Client: The target is a DUF669 domain-containing protein, possibly just one domain of it: MVLLPKVFVPSEAETSSFDPIPAGWYEAEIIKSALKDTNDKQGKYISFVFRVLDGEHKSRQIFANLNIVNKSEIAVKIANGDLKAICKAVGLNEDEELEDTVDLHNIPMAIKVTVKAETAQWPAKNEIKGYKSLDDSPLD

The starting binder is a nanobody: QVQLQESGGGLVQAGGSLRLSCAASGSISSAKRMGWYRQAPGKQREFVAISRKSNIDSAGSVKGRFTISRDNAKNTVYLQMNSLEPEDTAVYYCNVMLGSKEYWGQGTQVTVSA

Predicted complex (target, then binder):
């Protein structure tokens, strides 16, 4: 027997929505990162969680996975380019070593968010297609 | 395990200055990153200033007015705040990264009156 902490009326409850946020540039920061193995153990990626800091969609979280070790040379090149852009966006100079992704946390940047259309298997979702310093361009 | 304790907050008139201190319970000489953040009532914590080996930067709203520094012999991080405005009123937190760990202080209140 499970007693609810308060009366639950199904018709009064709202369903949650995970609709993507509109495409555009957002002020955001990294709040979590981890280095992970791919499912087949043949590669590694950095999992980033970004949190939107301002505007209508404040507090929304968007994930980015950077395939820094992958059999696809193109995937690695894209991931390295994205990581370089993130480092620059948070003020890490090109010559500075990044030893731990925690160094990237909690520093505001601009992220370019897009909407990847739904497929038969997956709903529409947000992706991040660019990273830059807030000093380089104001957000509109 | 390192503990951080901020001090030096208080009430100040607009246009005034304060220096915040953040005392660390252990050595910070190897810290890769130091920072200051602030949180006003009812708002999310926001970035104020950061110092790295090769770079010092600050939020646009405080650029030119606030300066982060450190004294490794005293294991202390500082925030010099000049030309204070009422909008700078917040609890200020220091943040230090040592190795793979981020450390946060308990906060100190800064109140800027018109």
């Amino acid at each position: 027997m499970v007693l609810l902490p308060k009366v639950f009326v199904p018709s009064e409850a709202e369903t949650s929505s995970f609709d993507p946020i509109p495409a555009g540039w957002y002020e955001a920061e990294i709040i979590k990162s981890a280095l992970k193995d791919t499912n087949d153990k043949q590669g590694k990626y950095i999992s980033f969680v970004f949190r939107v800091l301002d505007g209508e969609h404040k507090s929304r979280q968007i994930f980015a996975n950077l395939n820094i070790v992958n059999k696809s040379e193109i995937a690695v090149k894209i991931a390295n380019g994205d990581l370089k852009a993130i480092c620059k966006a948070v003020g890490l100079n090109e010559d500075e070593e990044l030893e731990d992704t925690v160094d990237l946390h909690n520093i505001p940047m601009a992220i370019k968010v897009t909407v990847k259309a739904e497929t038969a298997q997956w709903p529409a979702k947000n992706e991040i297609k660019g990273y830059k310093s807030l000093d380089d361009s104001p957000l509109d | 395990q390192v503990q951080l304790q901020e001090s030096g907050g208080g009430l100040v008139q607009a246009g005034g200055s304060l220096r915040l201190s953040c005392a660390a319970s252990g050595s910070i000489s190897s810290a890769k990153r130091m920072g200051w953040y602030r949180q006003a009532p009812g708002k999310q914590r926001e970035f104020v200033a950061i110092s790295r080996k090769s770079n010092i930067d600050s939020a646009g709203s405080v650029k030119g007015r606030f300066t982060i520094s450190r004294d490794n012999a005293k294991n202390t991080v500082y925030l010099q705040m000049n030309s204070l405005e009422p909008e700078d009123t917040a609890v200020y937190y220091c943040n230090v990264m040592l190795g793979s760990k981020e450390y946060w202080g308990q906060g100190t209140q800064v109140t800027v009156s018109a």

Where do they meet?

Consultant: Mostly on target helices and loops from Ala89 to Pro108, flanked by Lys58, Ser59, Ser133 and Asp135. The binder uses its three CDR loops and some framework. Numbering is sequential along each chain, not an antibody scheme. All structures and binding effects here are computed predictions, not experimental measurements.

Client: What does mutating the binder's serine 100 to glycine do?

Consultant: Predicted affinity holds level, so the baseline, our best design so far, stays. In CDR3, Ser100 rests against target Asp100, while glycine only grazes it and Val102. That contact appears dispensable.

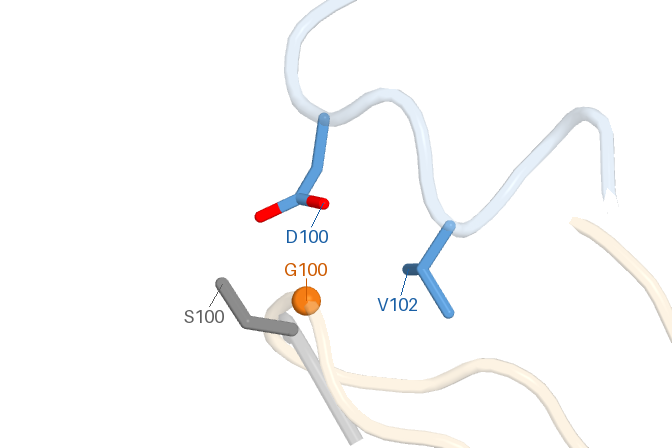
Serine 100 to glycine near target Asp100 and Val102, with the old side chain gray, the new orange and target residues blue. In every panel, a dashed line is a polar contact in that particular model; a bond that most other predictions lack is treated as absent in the text.

Client: And arginine 52 to histidine, serine 54 to aspartate and aspartate 57 to proline, all in CDR2?

Consultant: Predicted affinity falls sharply, and no reliable pose emerges. Arg52 normally pairs with target Asp103, and Ser54 hydrogen-bonds to target Glu96, which might repel an aspartate. No single mutation can be blamed.

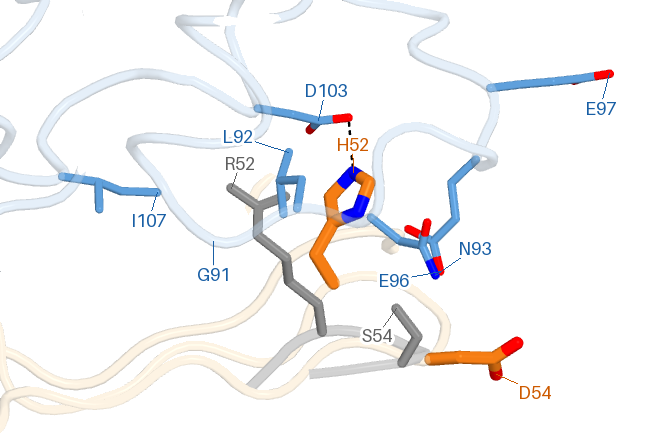
Arginine 52 to histidine and serine 54 to aspartate near target Leu92, Glu96 and Asp103.

Client: Glutamate 102 to glycine?

Consultant: Predicted binding is far weaker, with placement uncertain. This CDR3 glutamate lies against target Val102. Glycine removes the side chain and may loosen the loop.

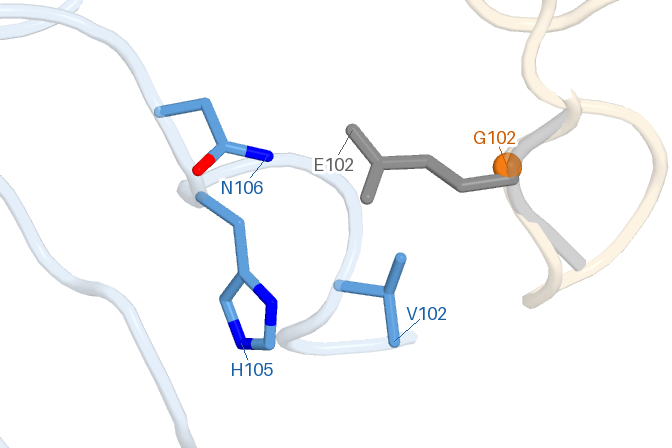
Glutamate 102 to glycine, laid onto the baseline pose, near target Val102, His105 and Asn106.

Client: Glutamate 102 to tyrosine instead?

Consultant: That is predicted to be very damaging too, leaving no dependable pose. Perhaps the ring is too bulky beside target Val102.

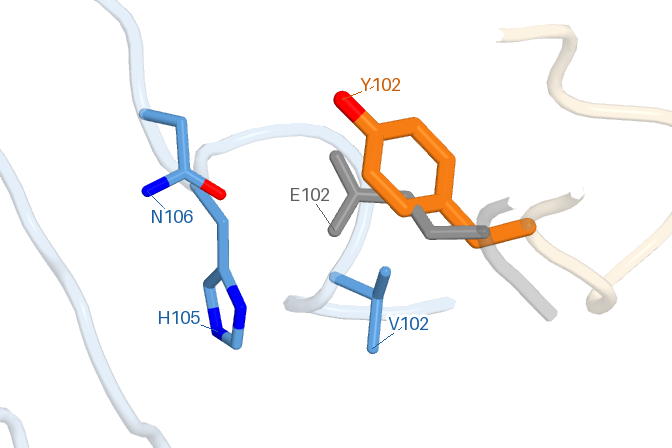
Glutamate 102 to tyrosine near target Val102, His105 and Asn106.

Client: How about arginine 33 to histidine, arginine 52 to lysine and serine 54 to asparagine?

Consultant: Predicted affinity falls steeply, without a settled pose. Arg33, in CDR1, hydrogen-bonds to the target backbone at Asp103 and His105, and Arg52 also binds at Asp103. Replacing both may undo that anchoring, though the three effects cannot be separated.

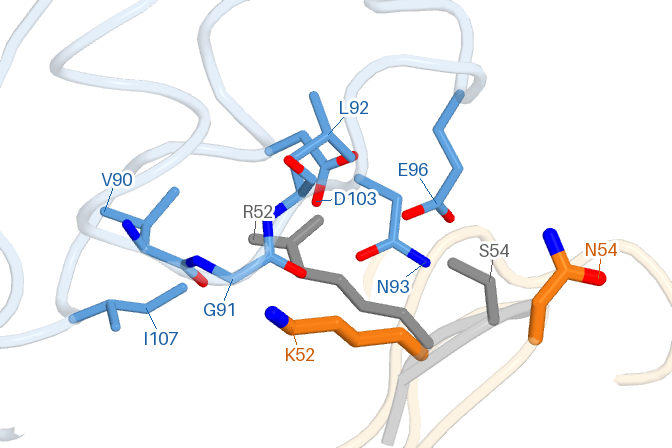
Arginine 52 to lysine and serine 54 to asparagine, laid onto the baseline pose, near target Asn93, Glu96 and Asp103.

Client: Isoleucine 50 to arginine, serine 54 to arginine and methionine 97 to leucine?

Consultant: Predicted binding is much weaker, and the pose is unresolved. The original residues meet target Ile107, Glu96 and Val102, respectively. A charge against nonpolar Ile107 is one possible culprit.

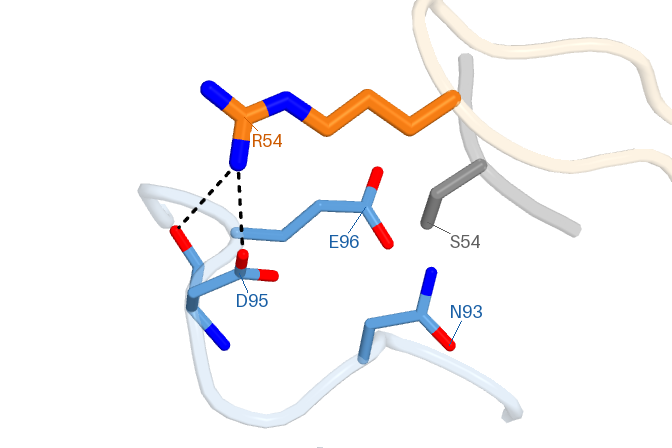
Serine 54 to arginine near target Asn93, Asp95 and Glu96.

Client: Aspartate 57 to lysine?

Consultant: Predicted affinity rises, making this the baseline. Asp57 sits unfavorably close to target Asp135, whereas lysine forms a salt bridge with it. Lysine also hydrogen-bonds to target Ser133 and the Ala89 backbone, and lays its carbon chain against Val90 and Ile107. Both charge and length seem to suit this spot.

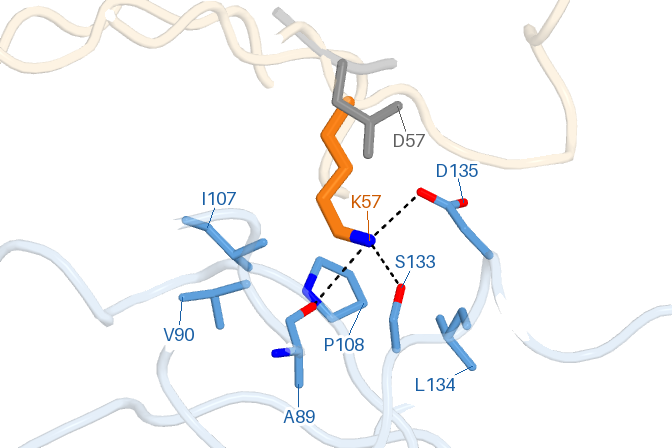
Aspartate 57 to lysine near target Val90, Ile107, Ser133 and Asp135.

Client: Lysine 53 to asparagine?

Consultant: It is predicted to be severely damaging. This CDR2 lysine only brushes target Glu96. Asparagine gains a hydrogen bond there, while binder Ser54 loses one to target Asn93. That trade doesn't explain so large a drop.

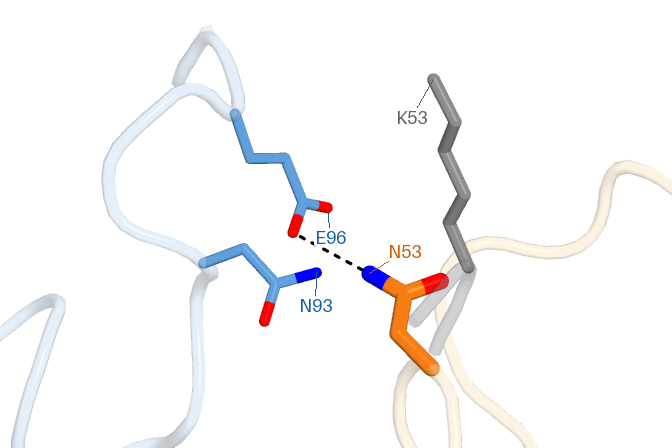
Lysine 53 to asparagine near target Asn93 and Glu96.

Client: Glutamate 102 to alanine?

Consultant: It is predicted to be tolerated, and the baseline stays. Alanine gives up the contact with target Val102, so that contact seems optional. Glycine and tyrosine may instead suffer from flexibility and bulk, although they sit in the earlier baseline.

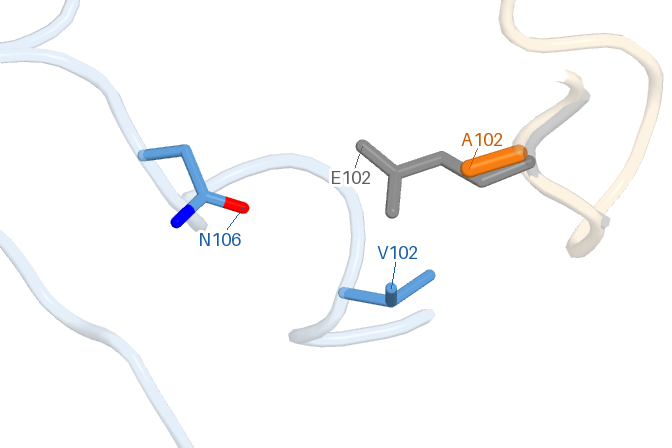
Glutamate 102 to alanine near target Val102 and Asn106.

Client: Arginine 33 to glycine?

Consultant: Predicted affinity falls drastically, and no trustworthy pose remains. Glycine has no side chain to replace arginine's bonds to the target backbone at Asp103 and His105.

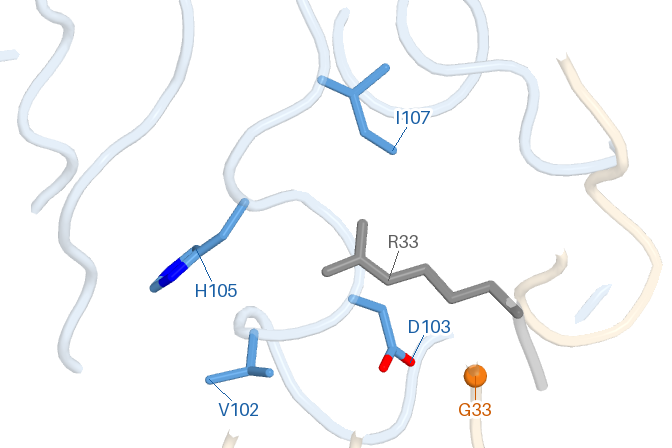
Arginine 33 to glycine near target Asp103, His105 and Ile107.

Client: Arginine 52 to lysine by itself?

Consultant: Predicted binding is far weaker, with no clear pose. Arg52 bonds to the target backbone at Val90 and Asp103, lies against Leu92 and pairs with Asp103's charge. Lysine stays positive, so arginine's broad, flat tip may matter more than charge.

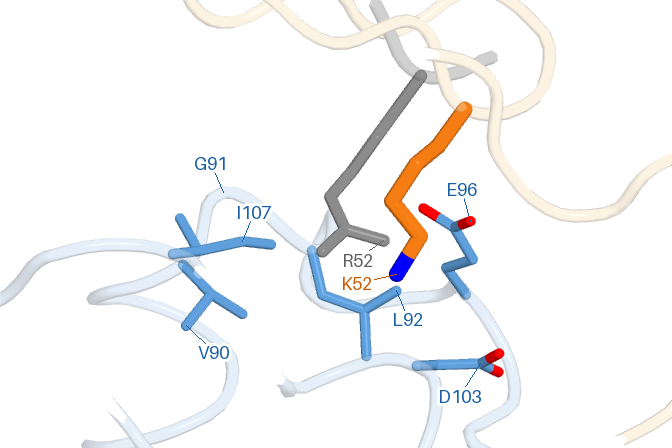
Arginine 52 to lysine near target Val90, Leu92 and Asp103.

Client: Arginine 33 to threonine?

Consultant: Predicted affinity falls. Threonine hydrogen-bonds to target Asp103 but seems too short to reach the His105 backbone as well. Binder Arg52 also loses its salt bridge.

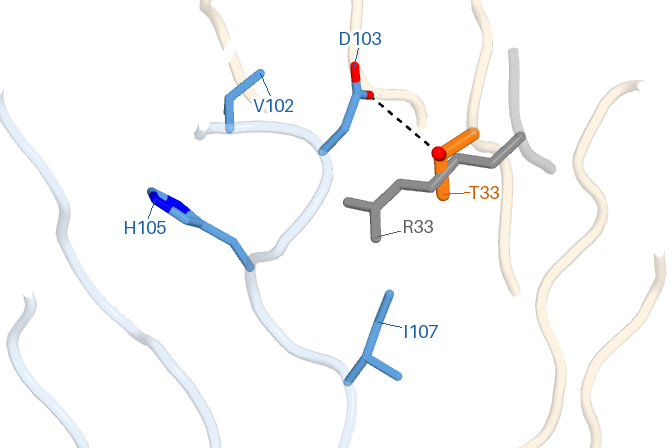
Arginine 33 to threonine near target Asp103 and His105.

Client: Methionine 97 to isoleucine?

Consultant: This CDR3 mutation is predicted to be advantageous and joins Lys57 in the baseline. Methionine touches target Val102 and Asp103, isoleucine only Val102, while binder Lys32 gains packing against target Glu99. A stiffer, branched side chain may fit the valine better.

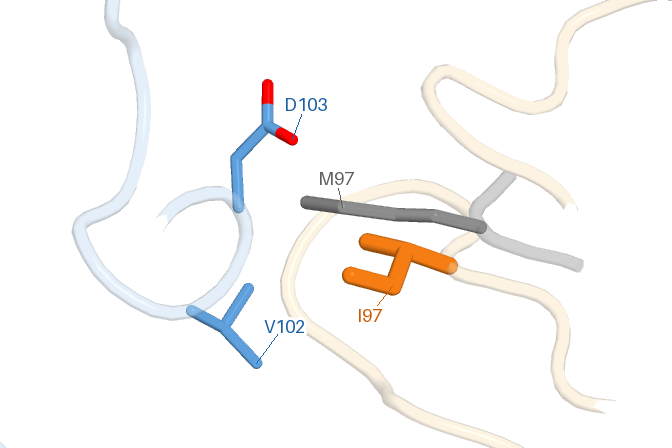
Methionine 97 to isoleucine near target Val102 and Asp103.

Client: Serine 54 to glutamine?

Consultant: Predicted affinity is essentially unchanged, so serine stays. It hydrogen-bonds to target Asn93 and Glu96. Glutamine keeps the first bond and leans on Glu96, which binder Asn55 now bonds, perhaps compensating.

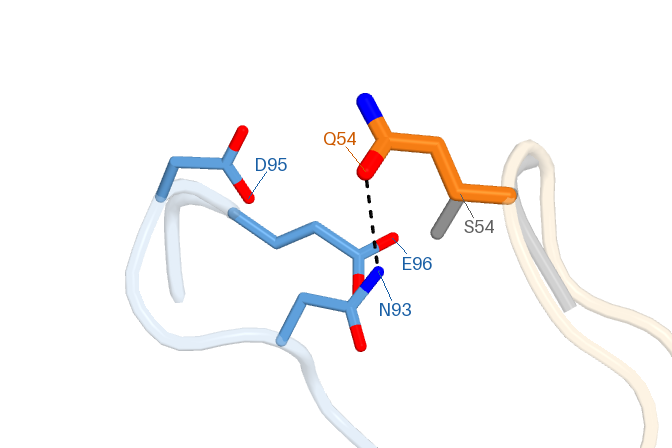
Serine 54 to glutamine near target Asn93 and Glu96.

Client: Arginine 52 to tyrosine, lysine 53 to proline and asparagine 55 to serine?

Consultant: Predicted binding is stronger, and all three enter the baseline. Tyrosine gives up the salt bridge with target Asp103 but still bonds to its backbone, and its ring covers Val90, Gly91 and Leu92. Pro53 settles against target Glu96, while Ser55 keeps asparagine's bond to the target Gly91 backbone and drops the one to Asn93. The credit belongs to the set.

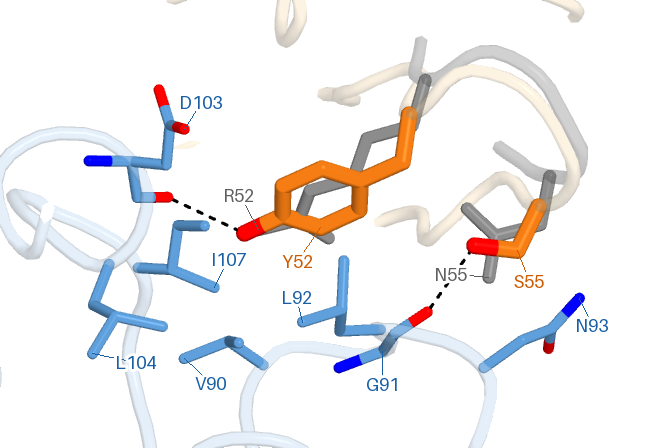
Arginine 52 to tyrosine and asparagine 55 to serine near target Val90, Gly91, Leu92 and Asp103.

Client: Lysine 32 to arginine, tyrosine 52 to leucine and glycine 99 to threonine?

Consultant: Predicted affinity falls a long way. In CDR1, Arg32 loses lysine's salt bridge to target Glu99. Leu52 retains only the contact with target Gly91, and Thr99 in CDR3 finds no lasting partner. Any of them could contribute.

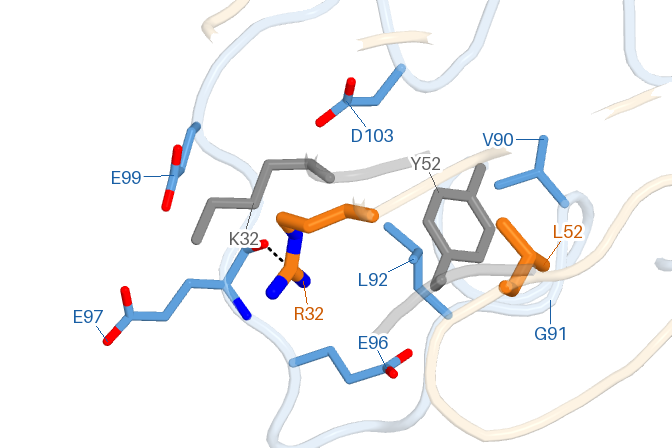
Tyrosine 52 to leucine and lysine 32 to arginine near target Gly91, Glu99 and Asp103.

Client: Arginine 33 to histidine alone?

Consultant: Predicted binding is weaker. Histidine keeps the contacts with target Asp103 and Ile107 but misses the His105 backbone, and binder Lys32 loses its salt bridge. Again, arginine's reach seems to matter.

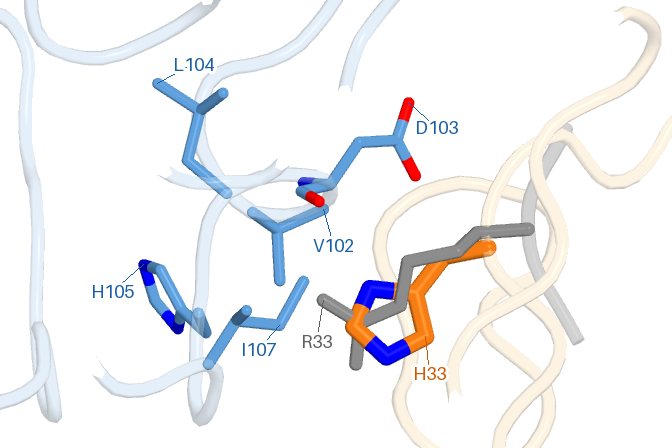
Arginine 33 to histidine near target Asp103, His105 and Ile107.

Client: Which design comes out best?

Consultant: The one carrying Tyr52, Pro53, Ser55, Lys57 and Ile97. Its predicted binding is far stronger than at the start, and its interface is confidently modelled: QVQLQESGGGLVQAGGSLRLSCAASGSISSAKRMGWYRQAPGKQREFVAISYPSSIKSAGSVKGRFTISRDNAKNTVYLQMNSLEPEDTAVYYCNVILGSKEYWGQGTQVTVSA

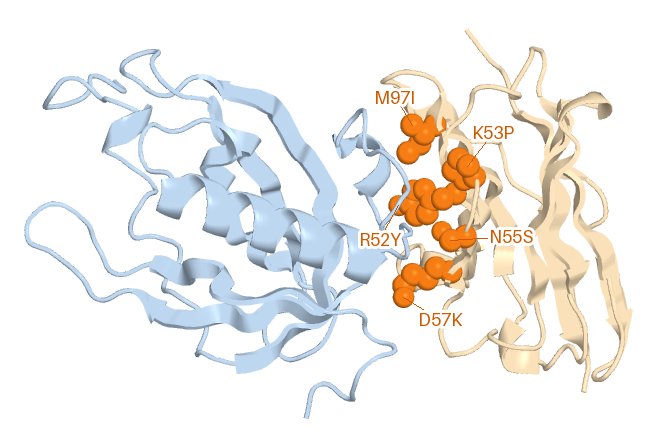
The whole final complex, with the target pale blue, the binder pale orange and side chains differing from the start as orange spheres.

Client: So what does this target want from a binder?

Consultant: The predictions favor Arg33 spanning the target backbone at Asp103 and His105, Lys57 pairing with target Asp135, and branched Ile97 against target Val102. At binder position 52 they favor a broad side chain that covers target Leu92 and bonds to the Asp103 backbone, best seen as tyrosine alongside Pro53 and Ser55. Neutral polar residues at 54 suit target Asn93 and Glu96.

Binder Lys32 and Lys63 pair with target Glu99 and Asp135, Ile50 and Phe47 cover target Ile107, and Tyr37 bonds to target Asn106, though no mutant isolates their value.

In the binder, the predictions argue against shortening Arg33, and against lysine at 52, asparagine at 53, aspartate at 57, and glycine or tyrosine at 102.